# Fitting a helical minibinder to ribosome-binding factor A

How do you hold on to a surface where small greasy patches lie among charged side chains? That is the problem posed by this site on ribosome-binding factor A from an Acidobacteriota bacterium. A helix rich in acids and arginines runs beside a strand with exposed backbone, and a phenylalanine sits on the loop between them. A binder has to cover the nonpolar parts without stranding polar groups away from water.

Every structure and every binding effect here is computed, and none is measured.

The target sequence: MVQFRRERLGDQLRVEIADLIQQAVRDPRVGFVTVTEVRMSPDLKHARVYVSILGDEEQTAESFAALQGSRGFLKSQIGHRLKLRYVPQLRFVLDETLDKSARIESLLKETYGEK

The starting 94-residue minibinder: SRAEARRARRERMLREVLKNASGELPERGIESQEDLEKALAEAAKTKEGREKFIKLLEKALDEAKKQYDSDDLDSRYVHIYIKNAIRYLEKASR

Modelled complex:
């Protein structure tokens, strides 16, 4: 069933992305990142990657921007590891409180031009 | 939900290996990932704190590898989480 396959792929990606961030992403701006959940689109072409980042709002925004810059690298490494026919596009989503998330999004927009 | 159950399982596994590694945790109330992350941030402030906490985390990783087979996604995640914490403290060196 498509929903069951989506959940299994999401669980697998959560672990693989967490591992890649831990051992392969070398940007010093990427602090302590926890991958909390990965939700797949129905067609399995897109993955929402929920992350929590240790630090204050400025540290979190800096790490998040750096992490977003690593998406191409992460996608390539995922393709290598999992031998997927289609490697999903990654979209990082902050898994923080609503108030903290809103302030971080404002900082990203002002500082890095995030949409 | 399935995601909530898996998260709860991972948190129980993490608490258990930390308890076993320390015998008695230096800080009471490490009951969740949030508690551990607060302790991690505090340990990162000094070289002595980093070194002591790295030793605890290394023991916890050894316990996790003994108790939980890496074939299981939750077990792999716990191993990765502890490795991530160790790396964070190593990178926090002045």

In the starting model, the binder's helix 4 lies across the target's helix and strand. Its helix 2 approaches the target's F32, and its helix 1 brings arginines up to the target's E7 and D11. Each mutant is compared with the template, meaning the best design so far, which at first is this starting sequence.

## 1. K83L/N84M

Predicted binding for K83L/N84M falls far below that of the template. Both substitutions are in helix 4. The binder's K83 only grazes the target's Q22, but N84 rests against the target's Q22 and F32 and hydrogen bonds to the backbone of V33.

The mutant docks differently, with L83 against the target's T36 and M84 against its T34, L98 and I104. Methionine cannot reproduce the amide's hydrogen bonding, and two new greasy side chains may favor another patch, though their effects cannot be separated.

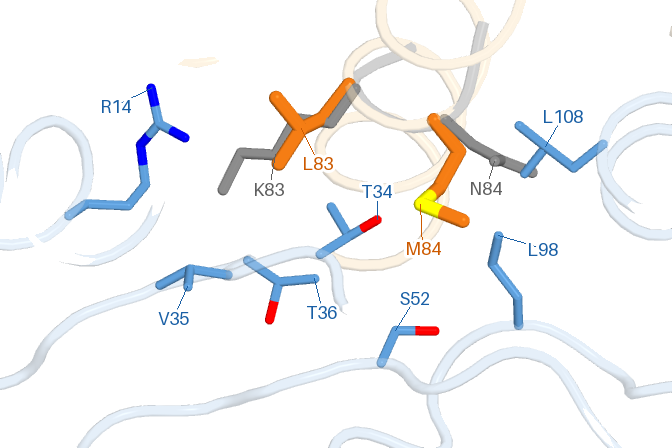
K83L/N84M near target residues including T34, T36 and L98, with the old binder laid onto the new pose, old side chains in gray, new ones in orange and target residues in blue. Throughout, dashed lines are the polar contacts of just the one model drawn; the text goes by what most predictions agree on, which may be fewer bonds.

## 2. L40I/N84P

With L40I/N84P, predicted affinity drops sharply, and the model finds no reliable placement for the binder. In the template, L40 of helix 2 joins N84 in covering the target's F32. Isoleucine branches closer to the backbone than leucine, altering that fit. Proline removes the amide that reaches the target's V33 and tends to break helices. It is the likelier culprit on chemical grounds, but the pair does not prove it.

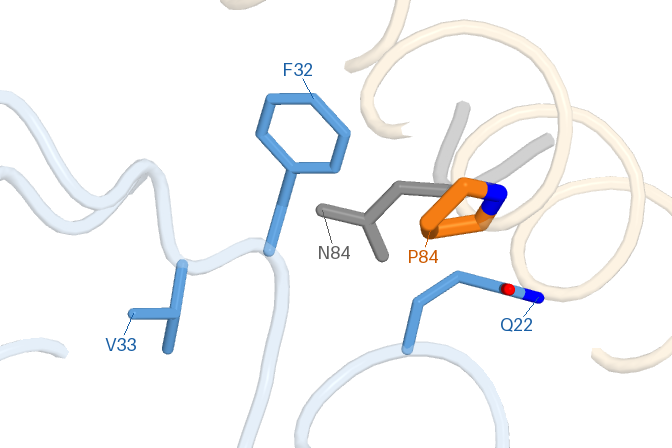
N84P laid onto the template's pose, beside target residues Q22, F32 and V33.

## 3. Y77K

Modelled with the target, Y77K looks like a much weaker binder. The binder's Y77, in helix 4, lies against the target's R14, V15 and V35 and hydrogen bonds to the V35 backbone, linking the target's helix and strand. Lysine replaces that broad ring with a flexible chain and would bring a positive charge near R14. Either change could explain why no convincing complex emerges. The template stays.

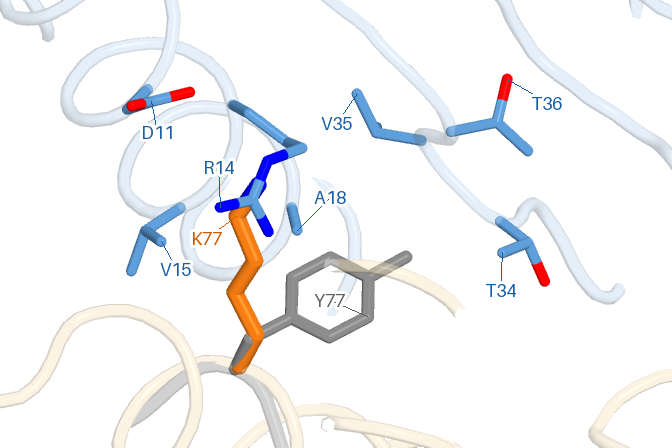
Y77K laid onto the template's pose, among target residues including R14, V15 and V35.

## 4. I80K/R87K

For I80K/R87K, the computed result is a large loss, with no dependable docking. The binder's I80 covers A18 and D19 on the target's helix. Farther along helix 4, R87 hydrogen bonds to the backbone of the target's Q22.

A lysine at 80 might seem a good partner for D19, but it would also put a charge over the small nonpolar A18. Lysine at 87 keeps the charge while offering fewer hydrogen-bond donors. Either or both could be responsible.

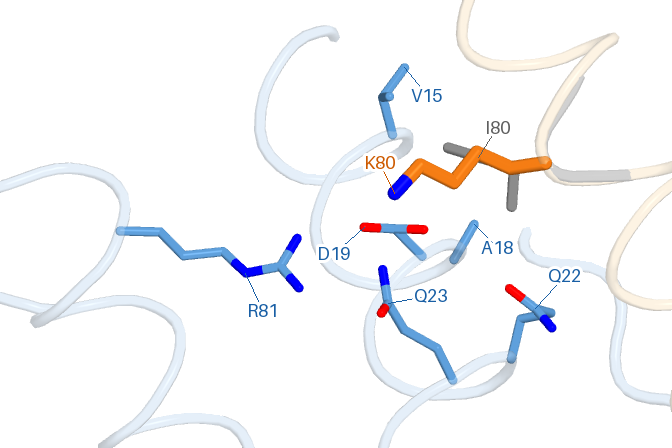
I80K laid onto the template's pose, near target residues including V15, A18 and D19.

## 5. L73A

Predicted affinity is greatly reduced by L73A. The binder's L73, in helix 4, nestles against D11, Q12 and V15 of the target's helix. Alanine suits a helix well but is too short to fill that space, and the mutant has no well-defined bound position. The likely lesson is that even a polar stretch of target offers carbon surface worth covering.

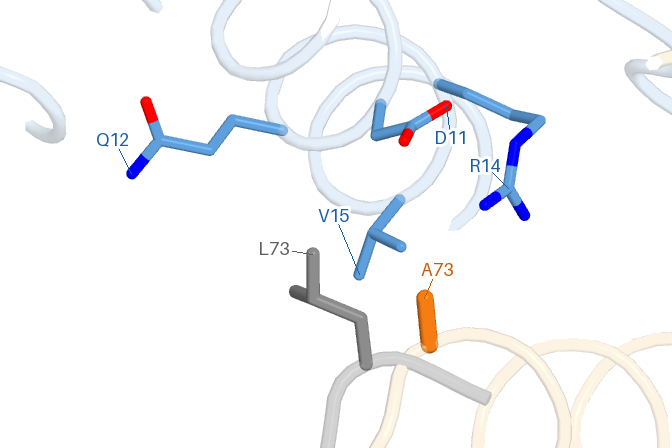
L73A with target residues D11, Q12, R14 and V15.

## 6. I80S/N84Q

The I80S/N84Q mutant appears to bind far more weakly in the model, which cannot place it with confidence. Serine gives up most of the bulk that the binder's I80 sets against the target's A18 and D19. Glutamine keeps the amide of N84 but adds a carbon, which may overshoot the target's V33 backbone. These substitutions lie one turn apart, and their shares of the loss are unknown.

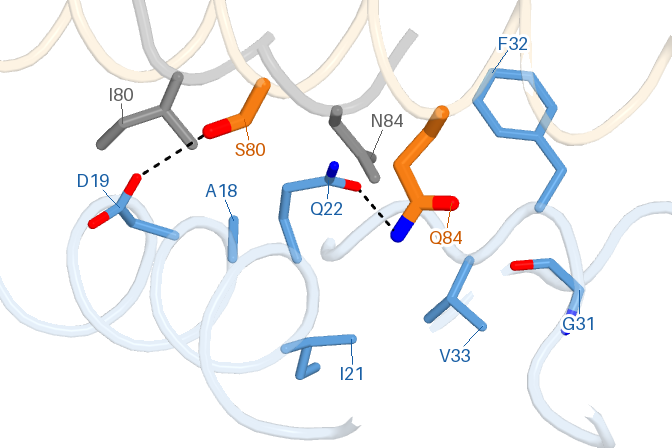
I80S/N84Q with target residues including A18, D19, Q22, F32 and V33.

## 7. E37D

Calculated binding for E37D is far poorer than for the template. The binder's E37, in helix 2, leans on the target's F32 and hydrogen bonds to its T34. Aspartate has the same charge on a shorter arm, yet the model loses its clear docking arrangement. Reach probably matters here, since a shorter side chain would offer less carbon to the ring and might miss the threonine.

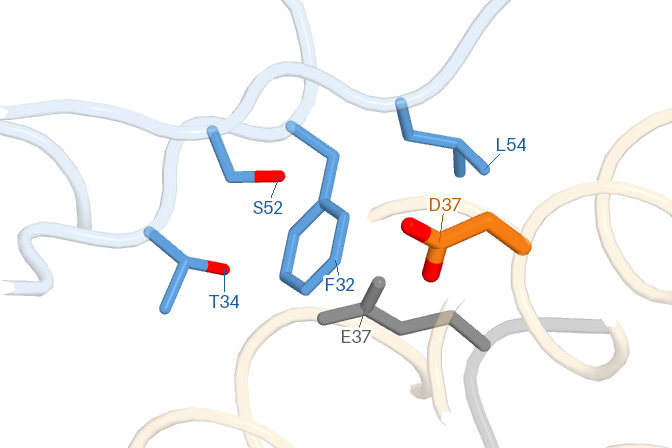
E37D with target residues F32, T34, S52 and L54.

## 8. R2N

R2N leaves predicted affinity about where it was. The binder's R2, at the start of helix 1, forms salt bridges with the target's E7 and D11, whereas N2 makes no lasting contact. Exposed ion pairs often contribute little because water competes for both partners, which may explain the tolerance. With no gain, the template keeps R2.

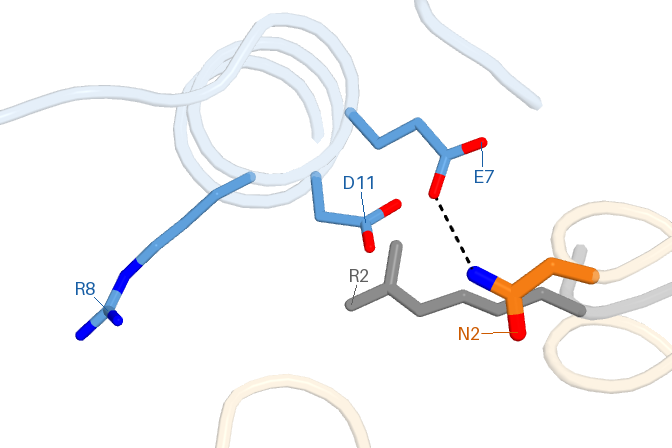
R2N with target residues E7, R8 and D11.

## 9. D74K/Y81W

In complex with the target, D74K/Y81W is modelled as a weaker binder. Both positions are in helix 4. The binder's D74 brushes the target's R14, while K74 has no persistent partner. Its Y81 contacts the target's F32 and T34, while W81 keeps only F32.

Elsewhere, the binder's L40 gains the target's L54, but R2 loses its salt bridge to D11, E37 leaves F32 and L73 leaves Q12. The bigger ring or the charge reversal may be nudging the whole interface out of register.

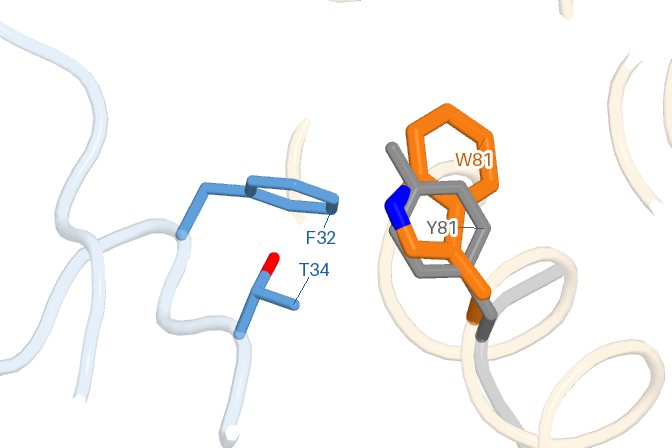
Y81W with target residues F32 and T34.

## 10. E37H

For E37H, predicted binding comes out level with the template. Like glutamate, the binder's H37 touches the target's F32 and hydrogen bonds to T34, and it also reaches L54. Set beside E37D, this suggests that the position needs a suitably placed polar group and some packing surface more than a negative charge. The extra contact brings no clear benefit, and E37 stays.

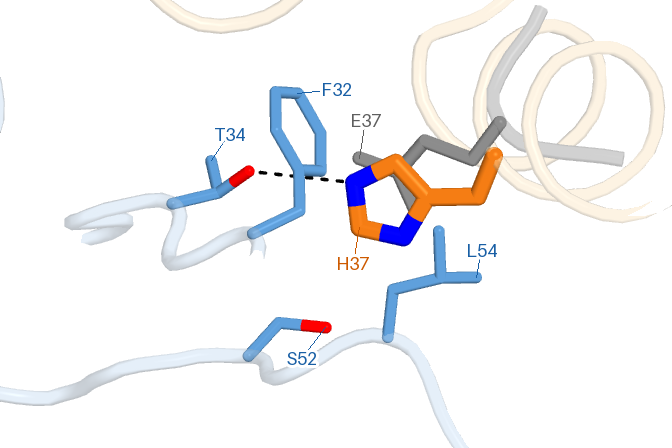
E37H with target residues F32, T34, S52 and L54.

## 11. N84D

Computed affinity falls steeply with N84D, and no trustworthy complex is found. This substitution isolates the binder's position 84 while nearly preserving its shape. Asparagine can donate a hydrogen bond to the target's V33 backbone, while charged aspartate can only accept one, and it would be poorly hydrated beside the target's F32. A neutral donor seems to be needed, which also fits the losses in the double mutants with methionine and proline. Glutamine's poor showing may reflect its length or the accompanying I80S.

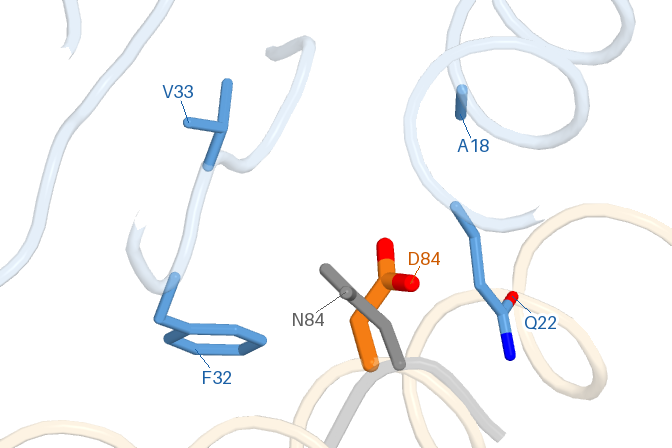
N84D with target residues A18, Q22, F32 and V33.

## 12. Y77W

The Y77W mutant is modelled as a stronger binder. Like tyrosine, the binder's W77 lies against the target's R14 and hydrogen bonds to the V35 backbone, but it trades packing with V15 and V35 for packing with T34. A broad indole is a good partner for arginine, and its NH can serve as a donor. Together with the lysine result, this points to a preference for a large aromatic side chain. Y77W becomes the template.

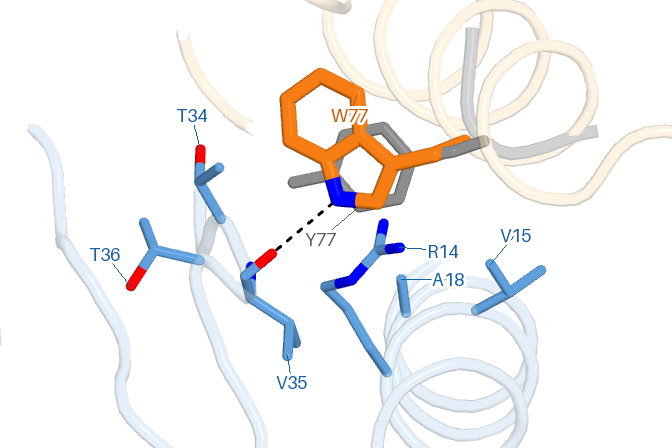
Y77W among target residues including R14, T34 and V35.

## 13. R7N

R7N brings a large predicted loss relative to the new template. There, the binder's R7 in helix 1 forms a salt bridge with D95, in a target loop. Asparagine has neither the charge nor the length to replace it, and the docking becomes uncertain. This ion pair may anchor helix 1, although the contacts alone do not show why it should matter so much more than those of R2.

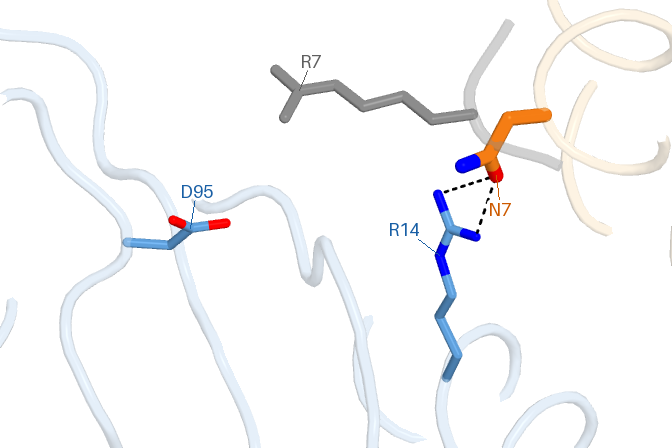
R7N with target residues R14 and D95.

## 14. E37M/I80K

Predicted affinity is much diminished in E37M/I80K, which settles into no reliable binding mode. In this template, the binder's E37 rests on the target's F32, and I80 still covers A18 and D19. Methionine could plausibly lie against the ring, though it lacks a strongly polar tip. Lysine at 80 has now appeared in two heavy losses, casting suspicion on it, but each time with a second substitution.

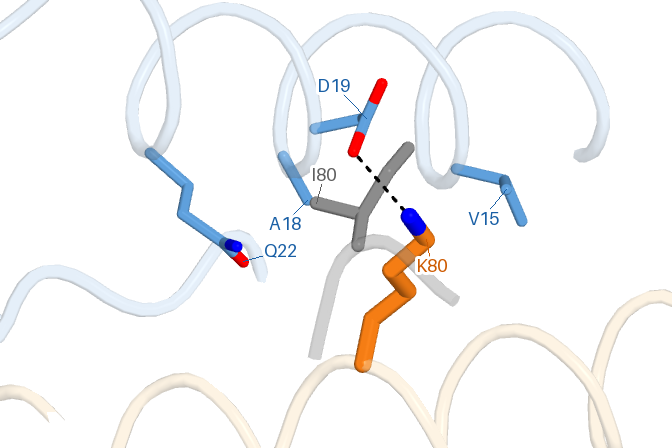
I80K with target residues V15, A18, D19 and Q22.

## 15. K91R

In the model, K91R binds about as well as the template. The binder's K91, near the end of helix 4, makes only glancing contact with the target's V30, and arginine reaches it with a hydrogen bond to the backbone. At this edge of the interface, the new bond may simply replace one with water. The template is unchanged.

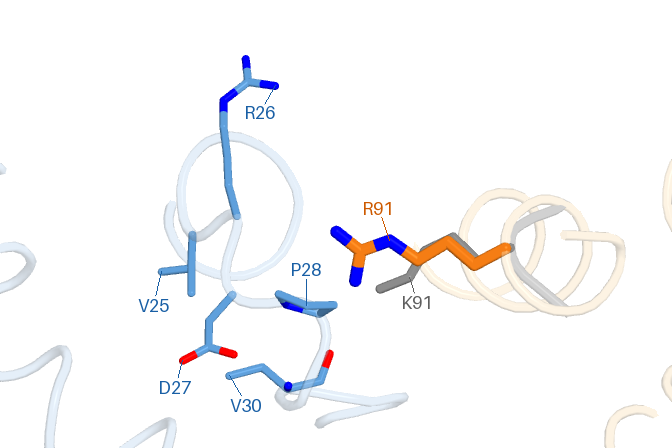
K91R beside target residues including R26 and V30.

## 16. F53L/K91R

Predicted binding for F53L/K91R shows a gain over the template. The binder's position 53, in helix 3, has no stable contact with the target as either phenylalanine or leucine. This time R91 sits near the target's like-charged R26, and the binder's W77 loses its contact with T34 and its hydrogen bond to V35.

These contacts do not explain the gain. Since K91R alone is neutral, F53L seems to matter, either by itself or together with R91, perhaps by adjusting how the binder's helices fit together. Both substitutions enter the template.

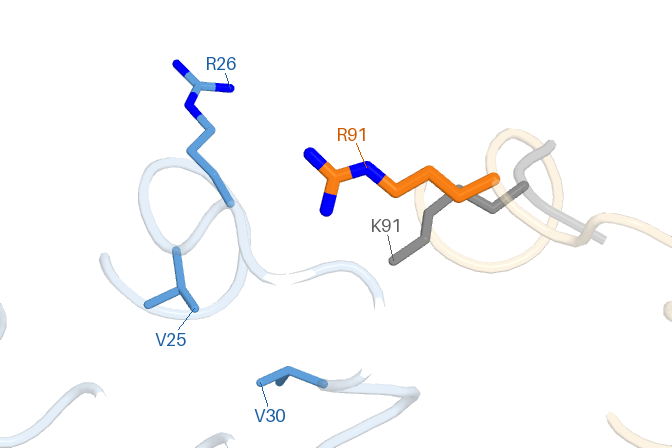
K91R with target residues V25, R26 and V30.

## 17. R2L

R2L lowers predicted affinity. In this template, the binder's R2 lies along the target's E7 and forms salt bridges with E7 and D11, while L2 hardly reaches E7. Farther away, the binder's K83 loses contact with the target's Q22. Lost salt bridges are an incomplete explanation, since R2N is tolerated in the starting design. Leucine may be a poor match for this acidic, watery edge, or the newer template may rely more on the position. R2 stays.

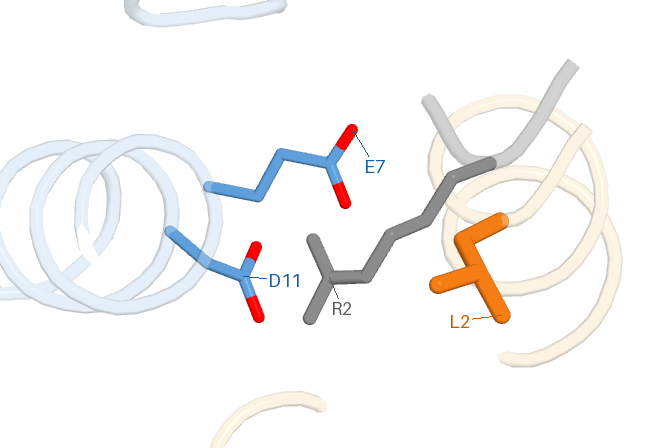
R2L with target residues E7 and D11.

## 18. R2Y

The modelled R2Y mutant seems no different from the template in binding strength. The binder's Y2 lies against the target's E7 and D11 and hydrogen bonds to D11, while its Y81 loses contact with the target's T34. Arginine, asparagine and tyrosine all carry polar groups that leucine lacks, so polarity may matter more here than charge. The template is retained.

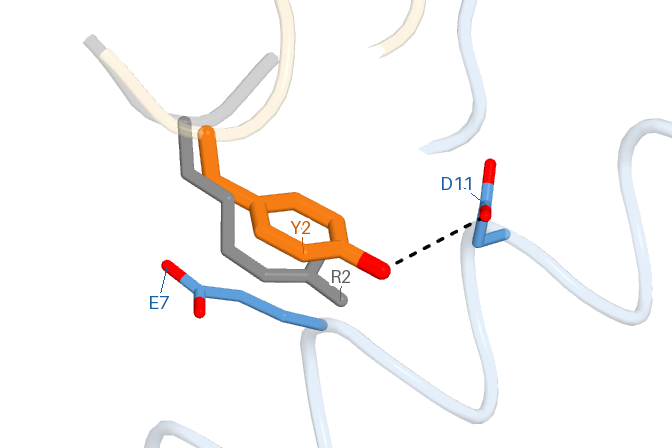
R2Y with target residues E7 and D11.

## What this target wants

The best design overall is mutant 16, which carries F53L, Y77W and K91R. It is predicted to bind far better than the starting design, with a confidently modelled interface.

Its sequence: SRAEARRARRERMLREVLKNASGELPERGIESQEDLEKALAEAAKTKEGREKLIKLLEKALDEAKKQYDSDDLDSRWVHIYIKNAIRYLERASR

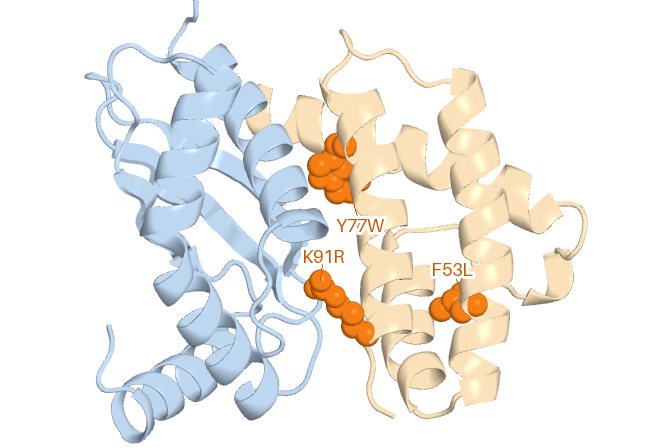
The final complex, with the target in pale blue, the binder in pale orange and the side chains that differ from the start as orange spheres.

The predictions favor an interface carried by the binder's helix 4. They call for nonpolar bulk at position 73 against the target's V15, and a neutral amide at 84 to meet the V33 backbone. Isoleucine at 80, over the target's A18, is worth keeping, though it is never changed alone. Tryptophan is the preferred residue at 77, even though its contacts do not persist in the final model.

Around the target's F32, the favored design keeps L40, Y81, A85 and Y88, with glutamate or histidine acceptable at 37. In helix 1, the predictions favor arginine at 7 for the target's D95 and a polar group at 2. Away from the interface, they favor leucine at 53, at least alongside R91.

They argue against shortening the binder's side chains at 37 or 73, placing lysine at 77 or an acid at 84, and putting leucine at 2. They also give little reason to chase extra contacts at the rim, where a new hydrogen bond can leave computed binding unchanged.